# Design review: a nanobody against an Idiomarinaceae DUF3568 domain-containing protein

The nanobody covers two adjoining surfaces of this DUF3568 domain-containing protein: a helical patch rich in phenylalanine and leucine, and a pair of strands joined by a proline-glycine turn.

Target sequence: MFKRVLPVVAGAIMLSACSGGTPACSDSETVDLVLEISNDELVAQFGTEFASLIDMSLDAIRTQGHDEKLDTYQCAADLIMSGPGGESNVPVEYTVESTDDADEFYVTVYGL

Starting nanobody: QVQLQESGGGLVQPGGSLRLSCAASGFTLSDYNLYWVRQAPEKGLEWVSTIFADDGNAYYKDSVKGRFTVSRDNAKNTLYLQMNSLKPEDAAQYYCAKSESNEIVPLWQNISRGQGTQVTVSS

In silico complex, binder last:
Amino acid sequence: MFKRVLPVVAGAIMLSACSGGTPACSDSETVDLVLEISNDELVAQFGTEFASLIDMSLDAIRTQGHDEKLDTYQCAADLIMSGPGGESNVPVEYTVESTDDADEFYVTVYGL
Amino acid sequence: QVQLQESGGGLVQPGGSLRLSCAASGFTLSDYNLYWVRQAPEKGLEWVSTIFADDGNAYYKDSVKGRFTVSRDNAKNTLYLQMNSLKPEDAAQYYCAKSESNEIVPLWQNISRGQGTQVTVSS
Repeated sequence: MFKRVLPVVAGAIMLSACSGGTPACSDSETVDLVLEISNDELVAQFGTEFASLIDMSLDAIRTQGHDEKLDTYQCAADLIMSGPGGESNVPVEYTVESTDDADEFYVTVYGL
Repeated sequence: QVQLQESGGGLVQPGGSLRLSCAASGFTLSDYNLYWVRQAPEKGLEWVSTIFADDGNAYYKDSVKGRFTVSRDNAKNTLYLQMNSLKPEDAAQYYCAKSESNEIVPLWQNISRGQGTQVTVSS
């Protein structure tokens, strides 16, 4: 299978609509950030013209862990990149964690 | 068995030109998305260009666009990279690569490539 050699990319901050804690692995807020981070990496590696051909989605999202003391999630998914020349499936892992004041959360994506 | 063999590298002055060749055996080039990638000393692999199997359209890293041209000769089963207006930052080991599954984005751990050919640009 793939061996990860890509750098860690940290994502943007989103507030949880449910205020019940850190967004879970499959919450729309989490997924949107994972895709945004992934697109930014694609642009960095391949430039804007090539990246603009690619549609991204996450499939097979799995929660690998939830540290209830720290309120953090460890997640895995398949990043699907598709376009006119074909499709790529990249296994990714990501974490979701909240700031101490619970106003913001951070997503970090691995495997890009 | 699948093999890719790069050639045509060498030493060139800034502003010079080189044409790299990638001879393929064991598969038909036009059935696969094909890539040129490069690796400078102490750096990771860097994508340079892609040519798609289905329509033959090619795309380039921004820094080489307008200077590099990918083409393929299906009769010779050979991929080419014409490099013009070469700069010191273009110096690298150049590889041609084939996706295993016609991925649109090359997955560096899951591509077939040759031994590469060295391009040196000295001022």

Numbering runs sequentially along each chain, without an antibody scheme. All structures and binding outcomes here are computational estimates, and none has been measured.

Initially, binder Trp47, Thr50, Phe52 and Tyr59 cover the helical patch around target Phe50, and binder Lys65 forms a salt bridge with target Glu49. In CDR3, Ile104 and Val105 hydrogen-bond through their backbones to target Ser88. Each binder mutant is compared with the reference, the best design so far.

## Glutamate 103 to serine, isoleucine 104 to tyrosine

This mutant is inferior by the score. In the reference, binder Glu103 rests against target Ser88, while Ile104 fits along the target's turn and against its Ile54. The mutant cannot be placed reliably. Tyrosine may be too bulky there, but neither mutation is tested alone.

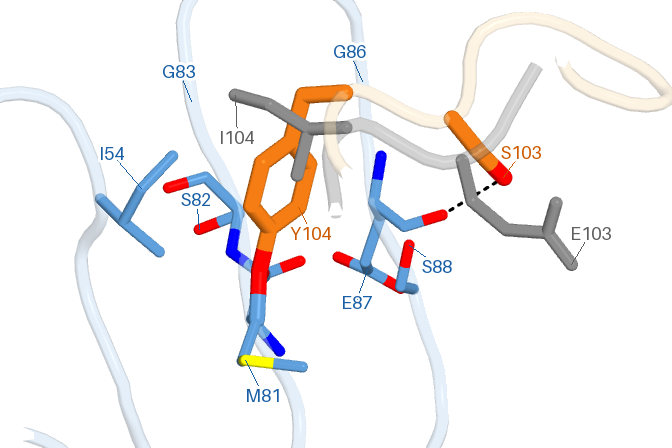
Glutamate 103 to serine and isoleucine 104 to tyrosine near target Ile54 and Ser88, with old side chains gray, new ones orange and target residues blue. These views use one predicted model apiece and draw its polar contacts as dashes; the discussion ignores those that don't recur across predictions.

## Leucine 107 to serine

Predicted binding is about the same, and the reference stays. Binder Leu107 touches target Val90, whereas the small, polar serine finds no steady partner. That hydrophobic contact seems to contribute little.

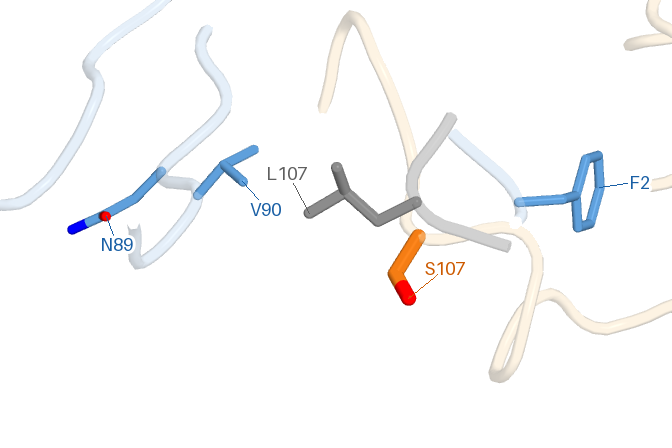
Leucine 107 to serine, with target Phe2, Asn89 and Val90.

## Proline 106 to isoleucine

Isoleucine here is level with the reference by the score and is not kept. It retains proline's contact with target Phe46 and adds Met81. However, binder Ile104 loses target Ile54 and Glu87, and binder Val105 loses target Leu42, so the changes may cancel.

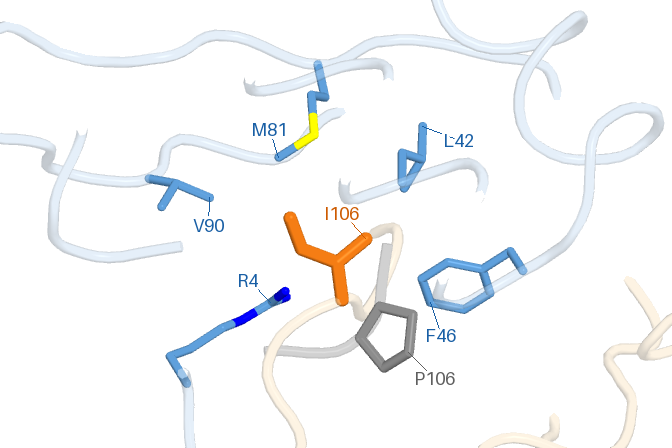
Proline 106 to isoleucine among target Leu42, Phe46 and Met81.

## Glutamine 109 to glutamate

The prediction is essentially unchanged, so glutamine stays. Binder Gln109 lies against target Lys3, while glutamate forms a salt bridge with target Arg4. An exposed charge pair may barely repay the cost of shedding water.

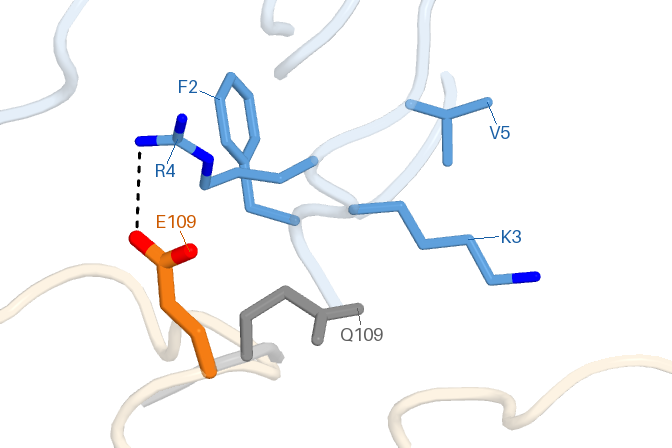
Glutamine 109 to glutamate beside target Lys3 and Arg4.

## Phenylalanine 52 to leucine, serine 101 to glycine, glutamate 103 to asparagine

Together these bring a predicted gain and become the reference. Binder Phe52 lies against target Phe50, Leu53 and Gly85, whereas leucine only grazes Phe50 and Pro84. Position 101 has no steady contact in either form, and 103 stays against target Ser88.

Binder Asn102 gains target Gly86, although Asn33 loses its hydrogen bond to target Gly85 and Ile104 loses some packing. Removing a negative charge near target Glu87 may help, but the credit cannot be divided.

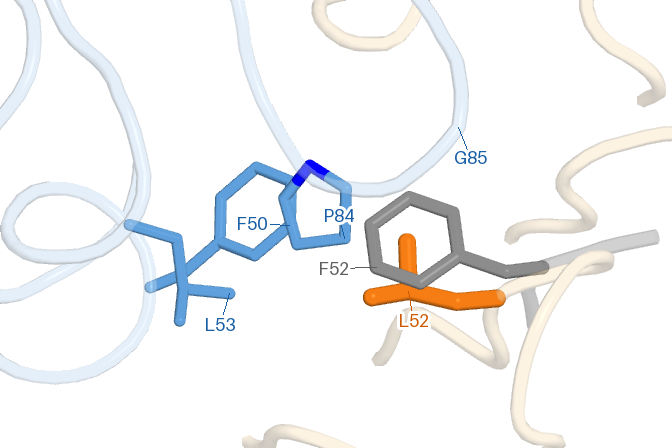
Phenylalanine 52 to leucine, with target Phe50, Leu53, Pro84 and Gly85.

## Tyrosine 59 to phenylalanine, asparagine 102 to aspartate, asparagine 103 to leucine

This combination is expected to be a weaker binder. Phenylalanine keeps tyrosine's contacts with target Glu49, Phe50 and Leu53, and leucine still meets target Ser88. Binder Asp102, however, lacks asparagine's backbone hydrogen bond to target Glu87. Binder Val105 also loses its bond to target Ser88, and Pro106 leaves target Phe46. Repulsion between the aspartate and Glu87 could be loosening CDR3, though the other mutations may contribute.

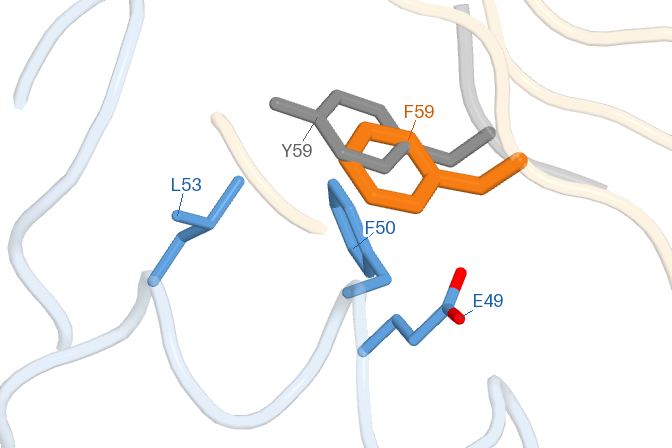
Tyrosine 59 to phenylalanine beside target Glu49, Phe50 and Leu53.

## Tyrosine 59 to serine

Serine alone causes a large predicted loss. Binder Tyr59 spans target Glu49, Phe50 and Leu53, and without it no dependable binding arrangement emerges. The helical patch probably needs the broad ring, which serine is too small to replace.

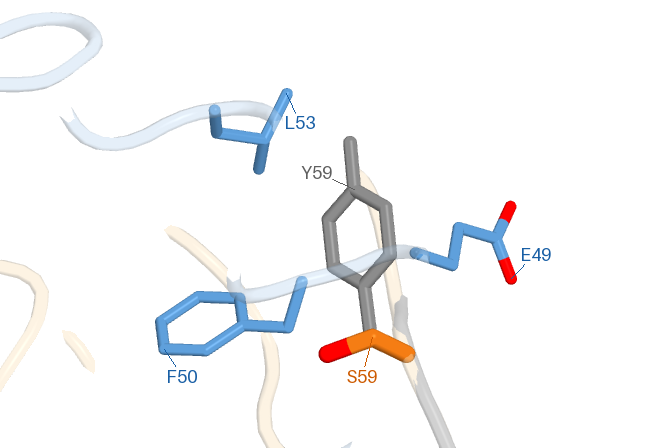
Tyrosine 59 to serine, overlaid on the reference pose, with target Glu49, Phe50 and Leu53.

## Leucine 52 to proline

Proline is inferior by the score. Light contact with target Phe50 and Pro84 gives way to light contact with Gly85, and the nanobody shifts. Binder Tyr59 leaves target Glu49 and Phe50, the Lys65 salt bridge breaks, and binder Asp62 approaches the like-charged Glu49. Proline's constrained backbone may distort CDR2.

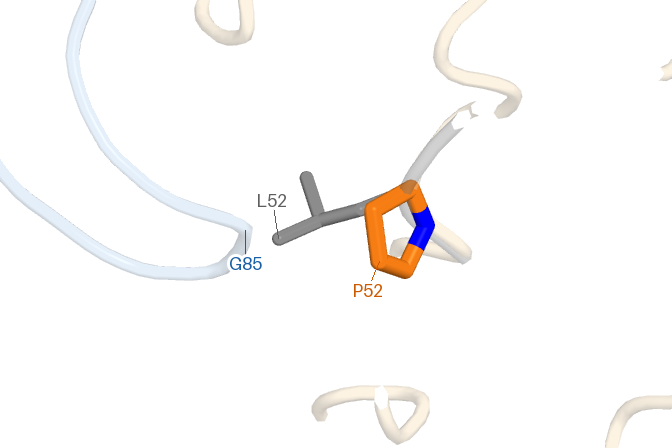
Leucine 52 to proline near target Gly85, with the reference overlaid on the mutant's pose.

## Serine 99 to asparagine, tryptophan 108 to proline

This pair is superior by the score and is carried forward. Neither residue at 99 contacts the target steadily, and proline gives up tryptophan's hydrogen bond to target Gln45 and its packing against Phe46. Elsewhere, binder Asn103 gains a hydrogen bond to target Ser88, Val105 packs against that serine, and Pro106 reaches target Phe50. The benefit may come indirectly from loop shape, through either mutation or both.

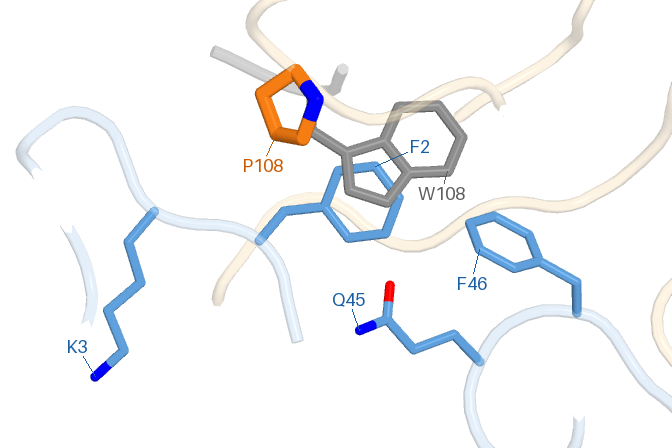
Tryptophan 108 to proline, with target Gln45 and Phe46.

## Asparagine 33 to serine, tyrosine 59 to arginine, leucine 107 to phenylalanine

The predicted loss is large. In the reference, binder Asn33 brushes target Gly85, Tyr59 covers the helical patch, and Leu107 meets target Phe46. The mutant has no trustworthy placement. Losing the ring at 59 is a plausible cause, given the serine result there, but is not isolated.

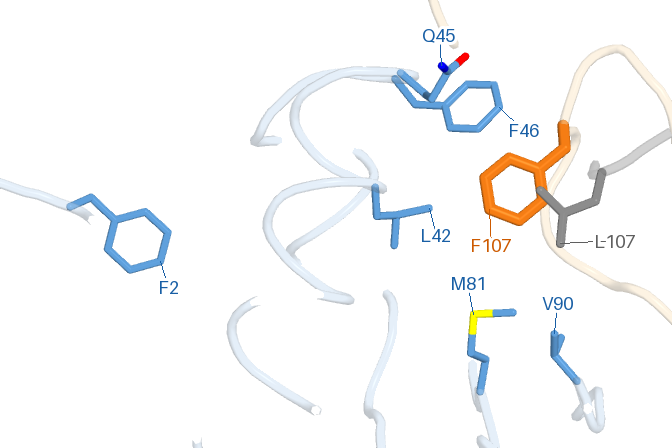
Leucine 107 to phenylalanine near target Phe2, Phe46 and Val90.

## Glutamine 109 to glutamate, in the updated reference

The mutation is again neutral by the score and is left out. Neither side chain now has a steady target partner. Binder Leu107 loses target Phe46 at no evident cost.

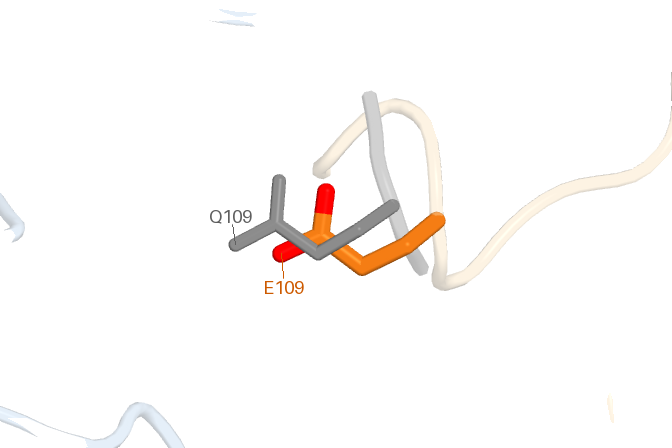
Glutamine 109 to glutamate, with no target residue near enough to draw.

## Asparagine 103 to glutamate

Restoring glutamate is expected to give a much weaker binder. It still touches target Ser88 but loses asparagine's hydrogen bond. The nanobody shifts, losing the packing of its Val105 against target Ser88 and its Leu107 against target Phe46. This single mutation shows that position 103 matters in this reference, possibly because a negative charge sits poorly near target Glu87.

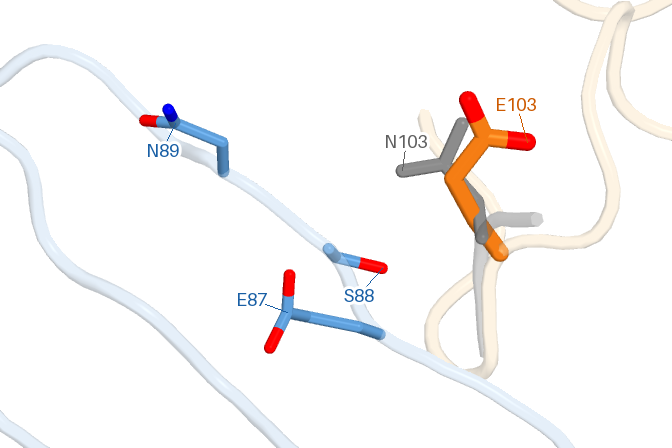
Asparagine 103 to glutamate beside target Glu87, Ser88 and Asn89.

## Leucine 52 to tyrosine, asparagine 102 to arginine

This mutant is far inferior by the score. Tyrosine settles on target Gly85 in place of leucine's light contacts, and arginine loses the backbone bond to target Glu87. The nanobody moves, pulling its Thr50 and Tyr59 off target Phe50. New contacts from binder Val37 and Trp47 apparently cannot compensate, and either mutation could be responsible.

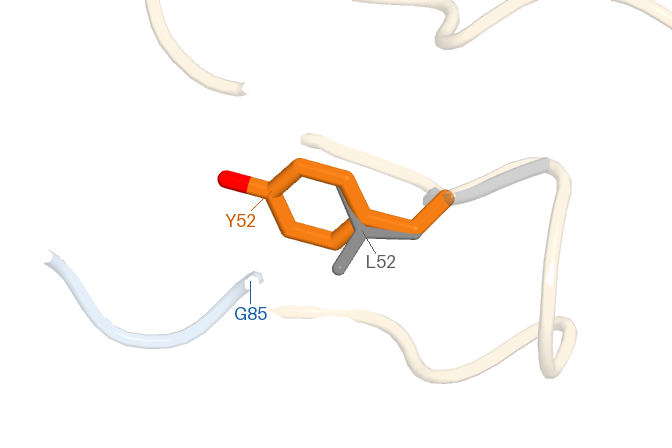
Leucine 52 to tyrosine near target Gly85, with the reference superimposed on the mutant's pose.

## Asparagine 103 to tyrosine, proline 106 to phenylalanine, proline 108 to threonine

Predicted binding hardly changes, and the reference stands. Binder Tyr103 lies against target Glu87 and Ser88 without asparagine's hydrogen bond. Binder Phe106 trades target Phe46 and Phe50 for a broader site including Leu42, Met81 and Val90, while Thr108 hydrogen-bonds to the backbone of target Leu112. In the shifted pose, binder Asn102 and Ile104 lose contacts with target Glu87, so the new packing may merely offset a looser hold on the strand.

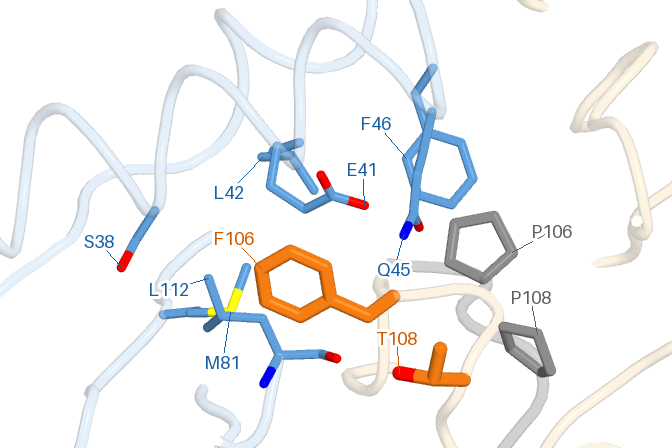
Proline 106 to phenylalanine and proline 108 to threonine near target Leu42, Met81 and Leu112, with the reference overlaid on the mutant's pose.

## Leucine 52 to valine

Valine brings a predicted loss. Leucine skims target Phe50, Leu53 and Pro84, whereas valine sits against Pro84 and Gly85, and binder Val105 loses its packing against target Ser88. Firmer contact with the turn from position 52 does not appear to help, and the shorter side chain may fit less well.

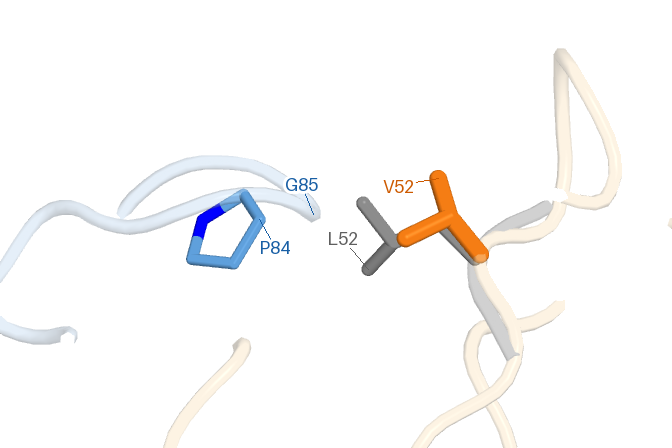
Leucine 52 to valine beside target Pro84 and Gly85, with the reference placed on the mutant's pose.

## Aspartate 54 to isoleucine

This mutant is expected to be a stronger binder and becomes the reference. Binder Asp54 only brushes target Pro84 and Gly85, while isoleucine packs against Pro84. Binder Ile104 also gains that proline, although Leu107 loses target Phe46. A hydrophobic side chain probably suits the nonpolar proline ring better than a carboxylate does.

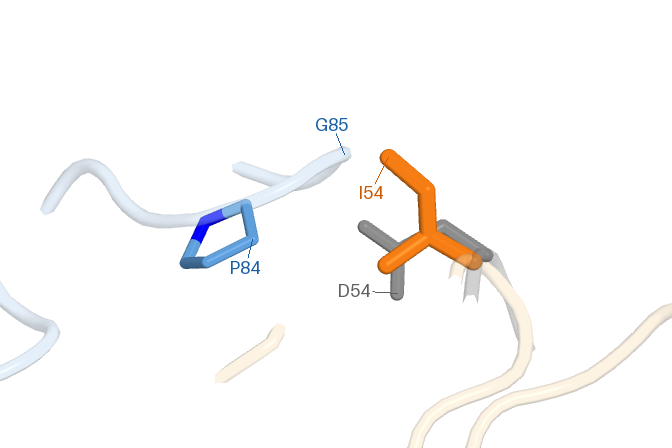
Aspartate 54 to isoleucine, with target Pro84 and Gly85.

## Isoleucine 54 to valine, isoleucine 104 to valine

Shortening both side chains is inferior by the score. Binder Val54 scarcely reaches target Pro84, and Val104 loses it while keeping its other contacts. Binder Leu52 picks up Pro84, apparently without making up the difference. Isoleucine's extra carbon seems useful at one or both positions.

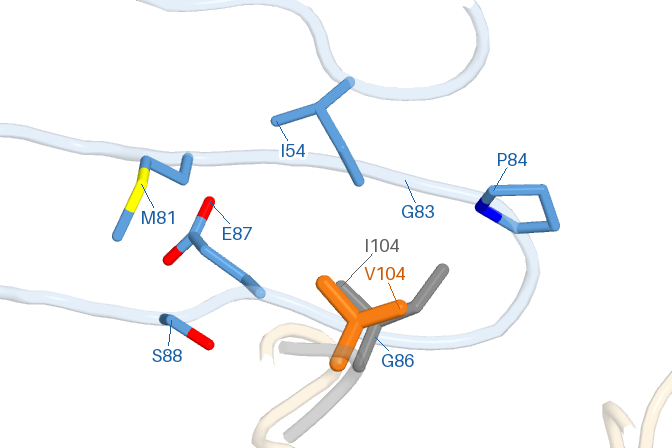
Isoleucine 104 to valine among target Ile54, Pro84 and Ser88.

## The resulting design and what this target wants

The best design is the reference established by aspartate 54 to isoleucine. It also carries Leu52, Asn99, Gly101, Asn103 and Pro108, and is far superior to the start by the score, with a confidently predicted interface.

Final sequence: QVQLQESGGGLVQPGGSLRLSCAASGFTLSDYNLYWVRQAPEKGLEWVSTILAIDGNAYYKDSVKGRFTVSRDNAKNTLYLQMNSLKPEDAAQYYCAKNEGNNIVPLPQNISRGQGTQVTVSS

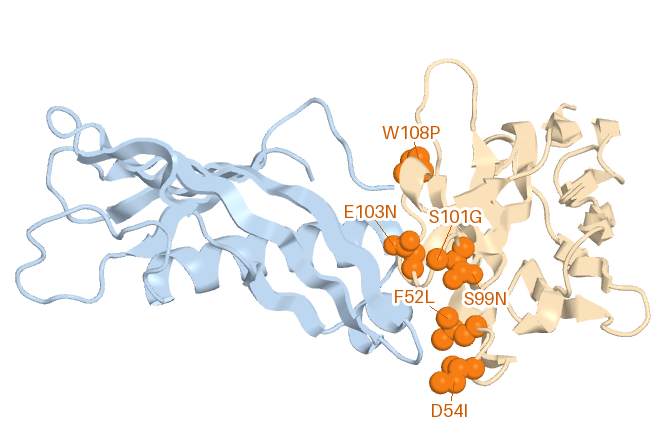
The whole final complex, with the target pale blue, the binder pale orange and side chains that differ from the start as orange spheres.

On the helical patch, the predictions favor aromatic cover. Binder Trp47 and Tyr59 flank target Phe50, supported by Thr50 and Pro106, while binder Lys65 pairs with target Glu49.

Along the strand, they favor backbone hydrogen bonds from binder Asn102 to target Glu87, and from the hydrophobic Ile104 and Val105 to target Ser88, which also bonds with the neutral Asn103. At the turn, they favor isoleucines at binder positions 54 and 104 against target Pro84, with leucine at 52.

The predictions argue against removing the ring at binder position 59, glutamate at 103, and proline or valine at 52. Charged residues at 102 and tyrosine at 52 or 104 are also suspect, though seen only in combinations. Extra contacts from positions 106 and 109 bring no predicted gain, so preserving both the helical cover and the strand pairing appears to matter more.